Biochemist: What is the target, and where does the nanobody sit?

Structural biologist: It is a Bacillota protein containing a restriction system Mrr-like N-terminal domain. The site is largely helical, with neighbouring loops and strands. The structures are predicted, and every binding verdict is computed from them rather than measured.

Biochemist: Both chains are numbered sequentially, without an antibody scheme.

Target: MKKMYFPSNGMLEEAVIKSLELLGGTATTKQINQKVIEVLELPDEVVQLEDESGLGTKLNYRLRWARTNLKSKGKIKNVSKGTWCLS

Starting nanobody: QLQLVESGGGLVQAGGSMRLSCAASGTISSADVGWHRQAPGKQRELVARIYKTVPSYDDSVKGRFTISRDNTKNTVYLQMNSLKVEDTAVYYCAAMLNLDEDYDDDDAYWGQGTQVTVSS

Predicted structure:
């Protein structure tokens, strides 16, 4: 059975950090999420996967948790609601 | 401020069972509530979550773990069966109160964690 190409939590966290670096150290949630797609070279079929709850994409859901985990570790912080910077 | 308190962790032999509880200080009936775990030297990982009545599980725990909620007690449970040494971790409860496409973790609330240790 072919393994799904969805990124691991570790890959997503590393991609968020890399995305912020590439965006100059501060960026909005939307900018980060878009840059992560580029950094990880995600195919459209992965990007378009829906979350099982029907509230949005699986990628955006998983990226929210990736950002939350990074924040709890002190790696990133909010400058304001919806805007993130490297710590 | 919403507070989450985990309980039920401890030491258990492989093959055993354990139930974790996450008690919230306020209403979580509309929240996305999840159990995350962090093993030594590993990233914190989502294990199971429940939104309304819809659960979702990481593949590593499917068929062994069951998440459930009791909205009258503002409590979410994680029933863990057939435990493996690999399940050893600190288990954290987390709740998100707003789930739209732009997701903002300003509404995310975390417990302090409960240790689960599975011995061989």
């Amino acid at each position: 059975m072919k393994k799904m190409y969805f990124p691991s939590n570790g890959m997503l966290e590393e991609a968020v950090i890399k995305s912020l670096e590439l965006l100059g150290g501060t960026a909005t949630t939307k900018q980060i999420n878009q840059k992560v797609i580029e950094v990880l070279e995600l195919p459209d079929e992965v990007v378009q996967l829906e979350d099982e709850s029907g509230l949005g994409t699986k990628l955006n859901y998983r990226l929210r948790w990736a950002r939350t985990n990074l924040k709890s570790k002190g790696k990133i912080k909010n400058v304001s609601k919806g805007t993130w910077c490297l710590s | 401020q919403l507070q989450l308190v985990e309980s039920g962790g401890g030491l258990v032999q492989a093959g055993g069972s354990m139930r974790l509880s996450c008690a919230a200080s306020g209403t979580i009936s509309s929240a996305d509530v999840g159990w995350h775990r962090q093993a030594p030297g590993k990233q914190r990982e989502l294990v199971a979550r429940i939104y309304k009545t819809v659960p979702s599980y990481d593949d590593s725990v499917k068929g062994r773990f069951t998440i459930s909620r009791d909205n009258t007690k503002n409590t979410v449970y994680l029933q863990m069966n057939s435990l493996k040494v690999e399940d050893t971790a600190v288990y954290y409860c987390a709740a998100m109160l707003n789930l739209d496409e732009d997701y903002d973790d300003d509404d995310a609330y975390w417990g302090q964690g409960t240790q689960v240790t599975v011995s061989s």

The template is our best design so far. Binder Asp104 grazes target Lys81 and Gly82, and its CDR3 neighbour Asp105 grazes target Arg64. Would p.Asp104Tyr with p.Asp105Leu make a stronger or weaker candidate?

Structural biologist: Neither; predicted binding is equivalent, so the template stays. The pose shifts, with Tyr104 against target Lys81 and Leu105 near target Arg67, Asn78 and Trp84. Gains and losses may cancel.

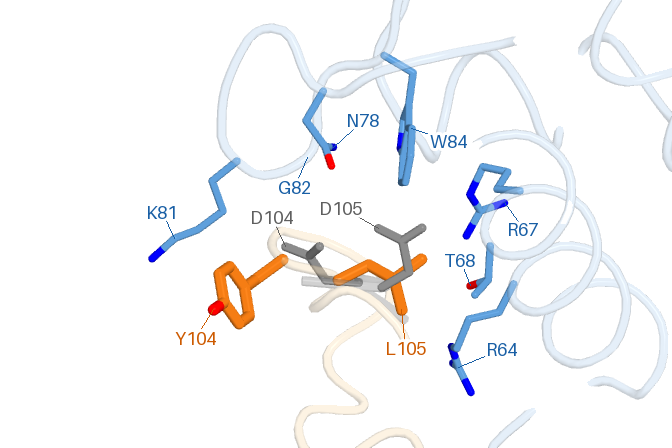
Replacements p.Asp104Tyr and p.Asp105Leu near target Arg64, Lys81 and Trp84, with old side chains gray, new ones orange and target residues blue. Only one of the repeated predictions is pictured each time, with dashes for its possible hydrogen bonds; a bond that most other predictions lack is treated as absent in the text.

Biochemist: Glu101 in CDR3 skims target Leu55, Gly56, Thr57 and Asn60. Following p.Glu101Asp, how does binding compare?

Structural biologist: It is predicted to be comparable, and the template stands. Asp101 only brushes target Lys81, so shortening this peripheral acid probably matters little.

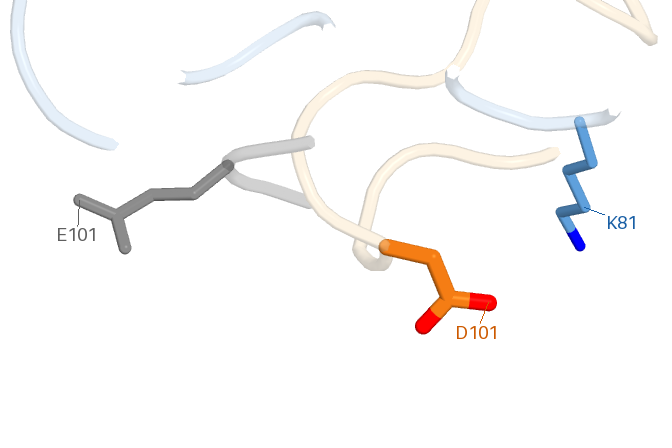
Replacement p.Glu101Asp near target Lys81, with the old binder laid onto the new pose.

Biochemist: Ser56 in CDR2 hydrogen-bonds to target Glu52. Is p.Ser56Asn a gain or a loss?

Structural biologist: A wash in the prediction, so serine stays. Asn56 hardly reaches that glutamate, suggesting the bond is dispensable.

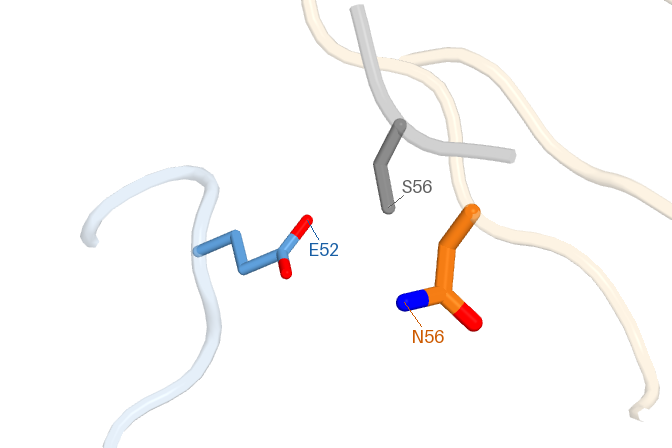
Replacement p.Ser56Asn beside target Glu52.

Biochemist: Tyr51 in CDR2 rests on target Ser53 and Leu55, and Met96 in CDR3 on target Arg64 and Trp65. Briefly: p.Tyr51Ala plus p.Met96Leu, and binding?

Structural biologist: Predicted to improve, making this variant the template. Leu96 keeps methionine's partners, while Ala51 makes only glancing contacts. Hydrogen bonds appear elsewhere, to target Asn9, Trp65 and Ser72. Less bulk may let the binder settle, though this pair cannot apportion credit.

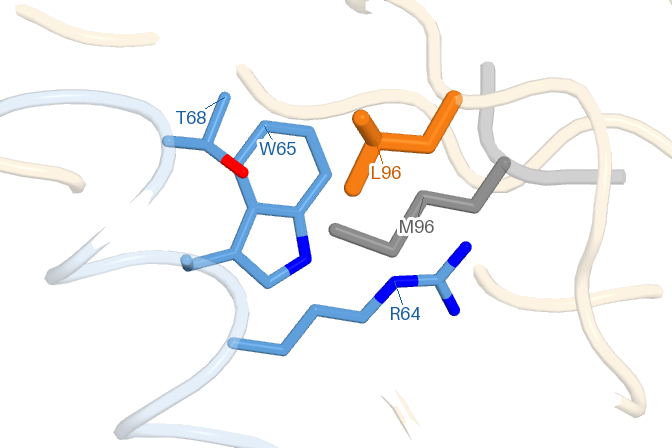
Replacement p.Met96Leu with target Arg64, Trp65 and Thr68.

Biochemist: Binder Asp104 now hydrogen-bonds to target Thr29 and lies against Gly82. Does p.Asp104Gln sacrifice binding strength?

Structural biologist: Yes, predicted strength falls, so aspartate stays. Gln104 merely skims target Thr29, Lys30 and Arg67, and the bonds to target Asn9 and Ser72 disappear. The longer, neutral amide may suit this basic neighbourhood less well.

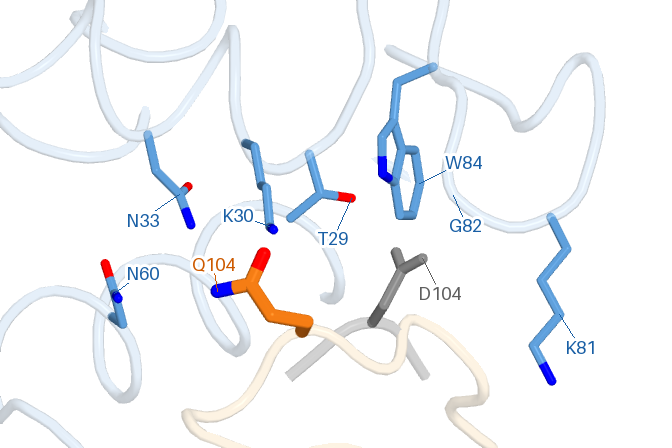
Replacement p.Asp104Gln with target Thr29, Lys30 and Gly82.

Biochemist: Binder Ser56 now just grazes target Glu52. Would p.Ser56Arg make a stronger or weaker candidate?

Structural biologist: Far weaker, by prediction, and it is dropped. No reliable pose emerges, so contacts cannot explain why. Arginine may be too large where serine and asparagine fit.

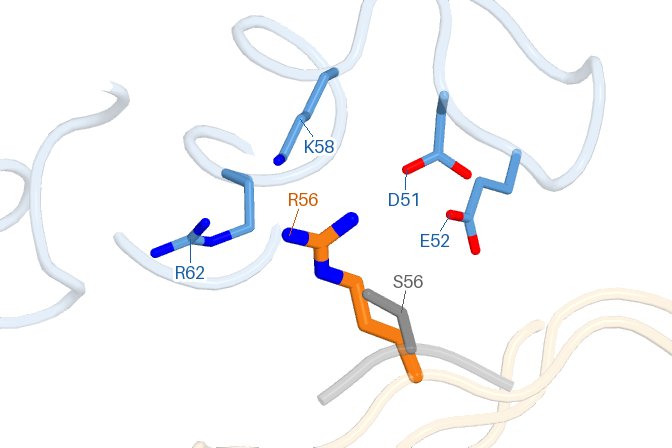
Replacement p.Ser56Arg with target Asp51, Glu52, Lys58 and Arg62.

Biochemist: Arg49 in CDR2 forms a salt bridge with target Asp51 and leans on Tyr61. Following p.Arg49Trp, how does the binder compare?

Structural biologist: It is predicted to bind better and becomes the template. Trp49 lies against target Tyr61, Arg62 and Trp65. Covering that helical surface, and removing a positive charge near its arginine, plausibly outweighs the lost salt bridge.

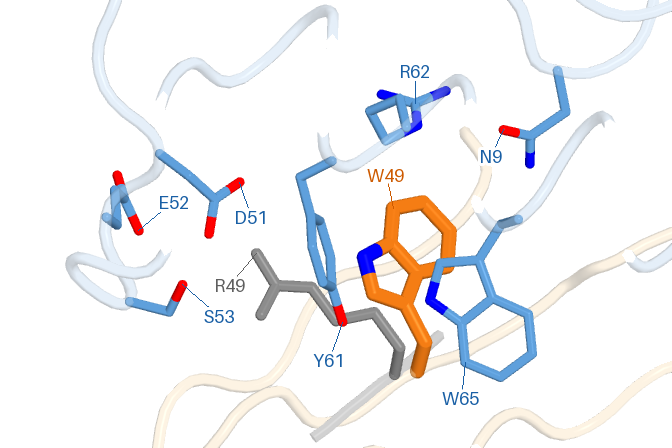
Replacement p.Arg49Trp with target Asp51, Tyr61, Arg62 and Trp65.

Biochemist: Binder Glu101 has no steady partner in this template. Is p.Glu101Arg a gain or a loss?

Structural biologist: A predicted gain, carried forward. Arg101 only brushes target Gly54 and Leu55, while framework Arg44 picks up target Asn69 and Lys73. The new side chain's contacts hardly explain it; tempering a very acidic CDR3 might help.

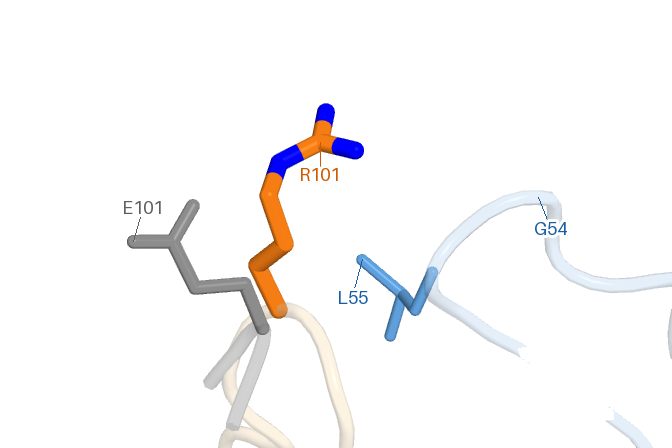
Replacement p.Glu101Arg beside target Gly54 and Leu55.

Biochemist: Binder Leu96 sits against target Arg64, Trp65 and Thr68, while binder Leu99 skims target Leu55, Tyr61 and Arg64. Briefly: p.Leu96Met with p.Leu99Pro?

Structural biologist: Modelled binding is severely impaired, so both leucines stay. Met96 keeps the same partners and Pro99 remains marginal, but binder Asp102 loses its backbone hydrogen bond with target Leu55. Proline may distort CDR3, although its effect is not isolated.

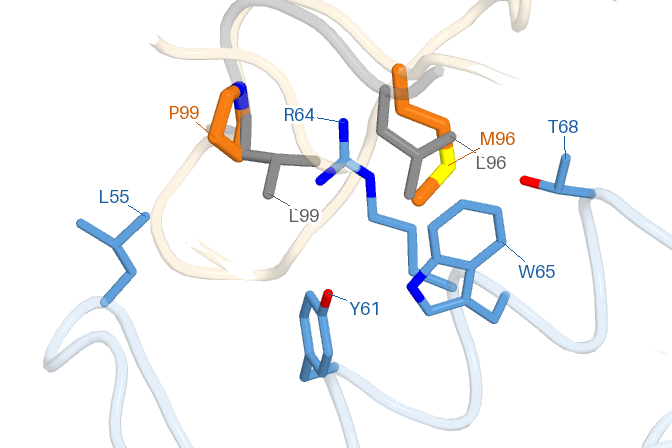
Replacements p.Leu96Met and p.Leu99Pro with target Leu55, Arg64 and Trp65.

Biochemist: Binder Trp49 now covers target Asn9, Tyr61, Arg62 and Trp65. Does p.Trp49Asp sacrifice strength?

Structural biologist: No, predicted strength is preserved, though the template keeps tryptophan. Asp49 hydrogen-bonds to target Tyr61, contacts Trp65 and forms a salt bridge with Arg62. Charge pairing apparently substitutes for aromatic packing.

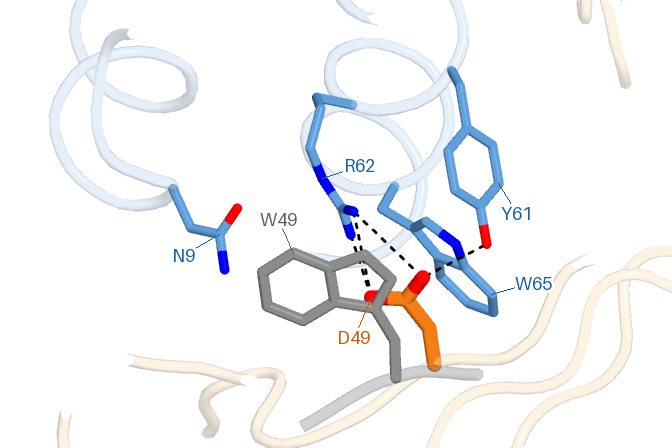
Replacement p.Trp49Asp with target Asn9, Tyr61, Arg62 and Trp65.

Biochemist: Tyr103 in CDR3 hydrogen-bonds to target Asp51, Ser53 and, through its backbone, Arg67, and nestles among target Leu55, Gly56, Asn60, Tyr61 and Arg64. Would p.Tyr103Asp be stronger or weaker?

Structural biologist: Far weaker in the prediction, so tyrosine stays. Asp103 holds no steady contact. It probably lacks the reach and surface to bridge the target's loop and helix, and target Asp51 may repel it.

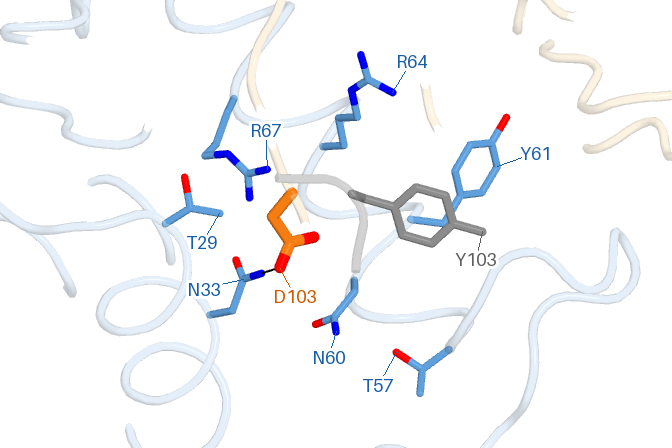
Replacement p.Tyr103Asp with target Asn60, Tyr61, Arg64 and Arg67.

Biochemist: Binder Ala51 now rests on target Tyr61. Following p.Ala51Tyr, how does binding compare?

Structural biologist: It is predicted to be worse, so alanine stays. Tyrosine regains target Ser53 and Leu55, but packing elsewhere against target Asn9, Asn69 and Lys73 is lost. This isolates position 51, where a small residue seems to permit better seating.

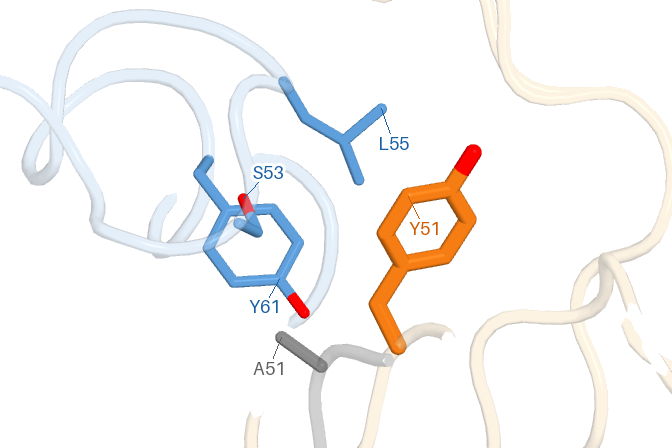
Replacement p.Ala51Tyr with target Ser53, Leu55 and Tyr61.

Biochemist: Ile50 in CDR2 grazes target Tyr61, and binder Asp104 now grazes target Thr29. Is p.Ile50Leu with p.Asp104Gln a gain or a loss?

Structural biologist: A predicted loss, and neither is kept. Leu50 stays marginal and Gln104 presses against the threonine, but binder Asp106 loses hydrogen bonds to target Asn78 and Gly82. Glutamine's earlier result makes it the likelier cause, without clearing leucine.

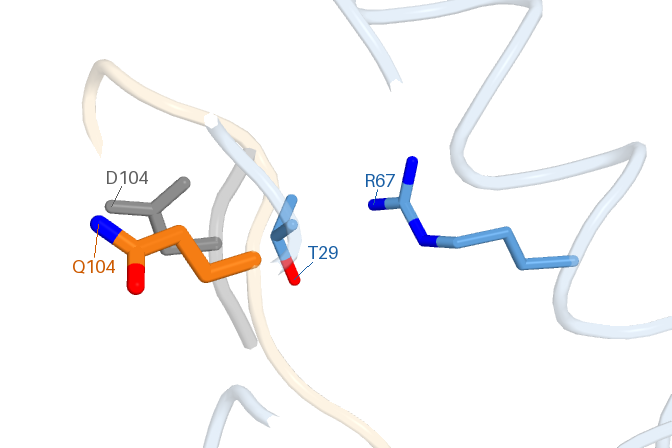
Replacement p.Asp104Gln with target Thr29 and Arg67.

Biochemist: Binder Leu96 contacts target Arg64, Trp65 and Thr68. Binder Asp106 makes those two bonds and lies against target Lys81 and Trp84. Briefly: p.Leu96Gln with p.Asp106Pro?

Structural biologist: Computed binding is impaired, and the template stands. Gln96 hydrogen-bonds to target Arg64 and Thr68 but leaves Trp65, while Pro106 only brushes target Arg64. Losing either hydrophobic packing or the aspartate's bonds could be responsible.

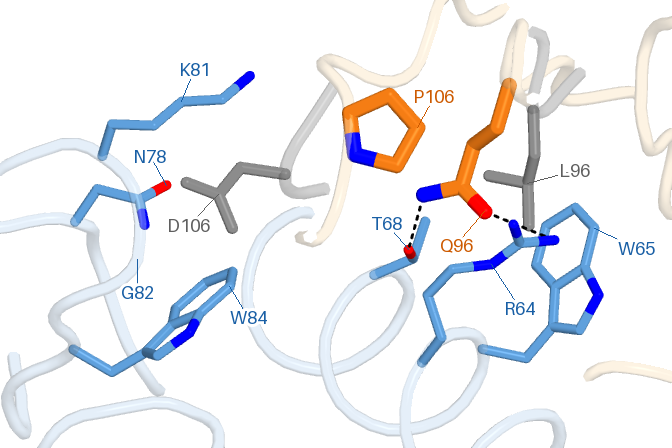
Replacements p.Leu96Gln and p.Asp106Pro with target Arg64, Trp65, Asn78 and Trp84.

Biochemist: Binder Asp104 lightly touches target Thr29. Does p.Asp104Glu sacrifice strength?

Structural biologist: No, modelled strength holds, and the template is unchanged. Glu104 meets the threonine more fully and keeps the charge, but the extra reach apparently adds little.

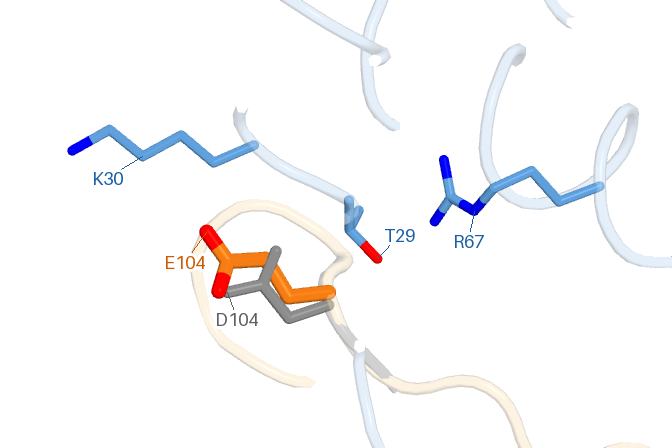
Replacement p.Asp104Glu with target Thr29, Lys30 and Arg67.

Biochemist: With binder Ala51 on target Tyr61 and binder Asp104 near target Thr29, would p.Ala51Tyr plus p.Asp104Glu be stronger or weaker?

Structural biologist: Weaker, the prediction says, so neither is adopted. Tyr51 returns to target Ser53 and Leu55, Glu104 meets target Thr29, and binder Tyr103 loses its bond to target Asp51. The single replacements point to the bulk of Tyr51 as the cause.

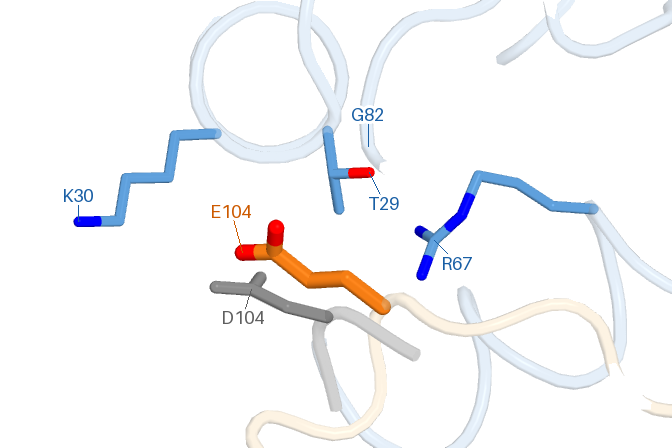
Replacement p.Asp104Glu with target Thr29, Lys30, Arg67 and Gly82.

Biochemist: Which design is best overall?

Structural biologist: The one carrying p.Arg49Trp, p.Tyr51Ala, p.Met96Leu and p.Glu101Arg. It is predicted to bind far better than the start, with a confidently modelled interface.

Its sequence: QLQLVESGGGLVQAGGSMRLSCAASGTISSADVGWHRQAPGKQRELVAWIAKTVPSYDDSVKGRFTISRDNTKNTVYLQMNSLKVEDTAVYYCAALLNLDRDYDDDDAYWGQGTQVTVSS

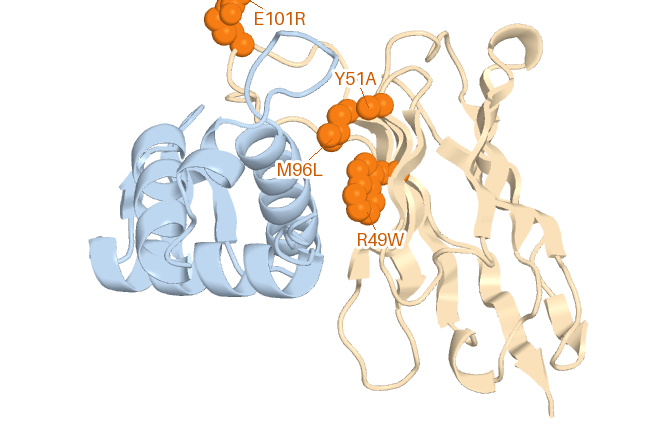
The final complex, with the target pale blue, the binder pale orange and side chains that differ from the start as orange spheres.

Biochemist: So what does this target want from a binder?

Structural biologist: The predictions favor covering the target helix around Tyr61, Arg64 and Trp65. On the binder, that means tyrosine at 103 to bridge helix and loop, and tryptophan or aspartate at 49 to engage target Arg62. They also favor small alanine at 51 and arginine at 101, and accept either acid at 104. Hydrophobic Leu96 and hydrogen-bonding Asp106 look worth keeping, though neither is varied alone.

They disfavor arginine at 49 or 56, tyrosine at 51, aspartate at 103 and glutamine at 104. Proline at 99 or 106 is also suspect, on the evidence of paired replacements only.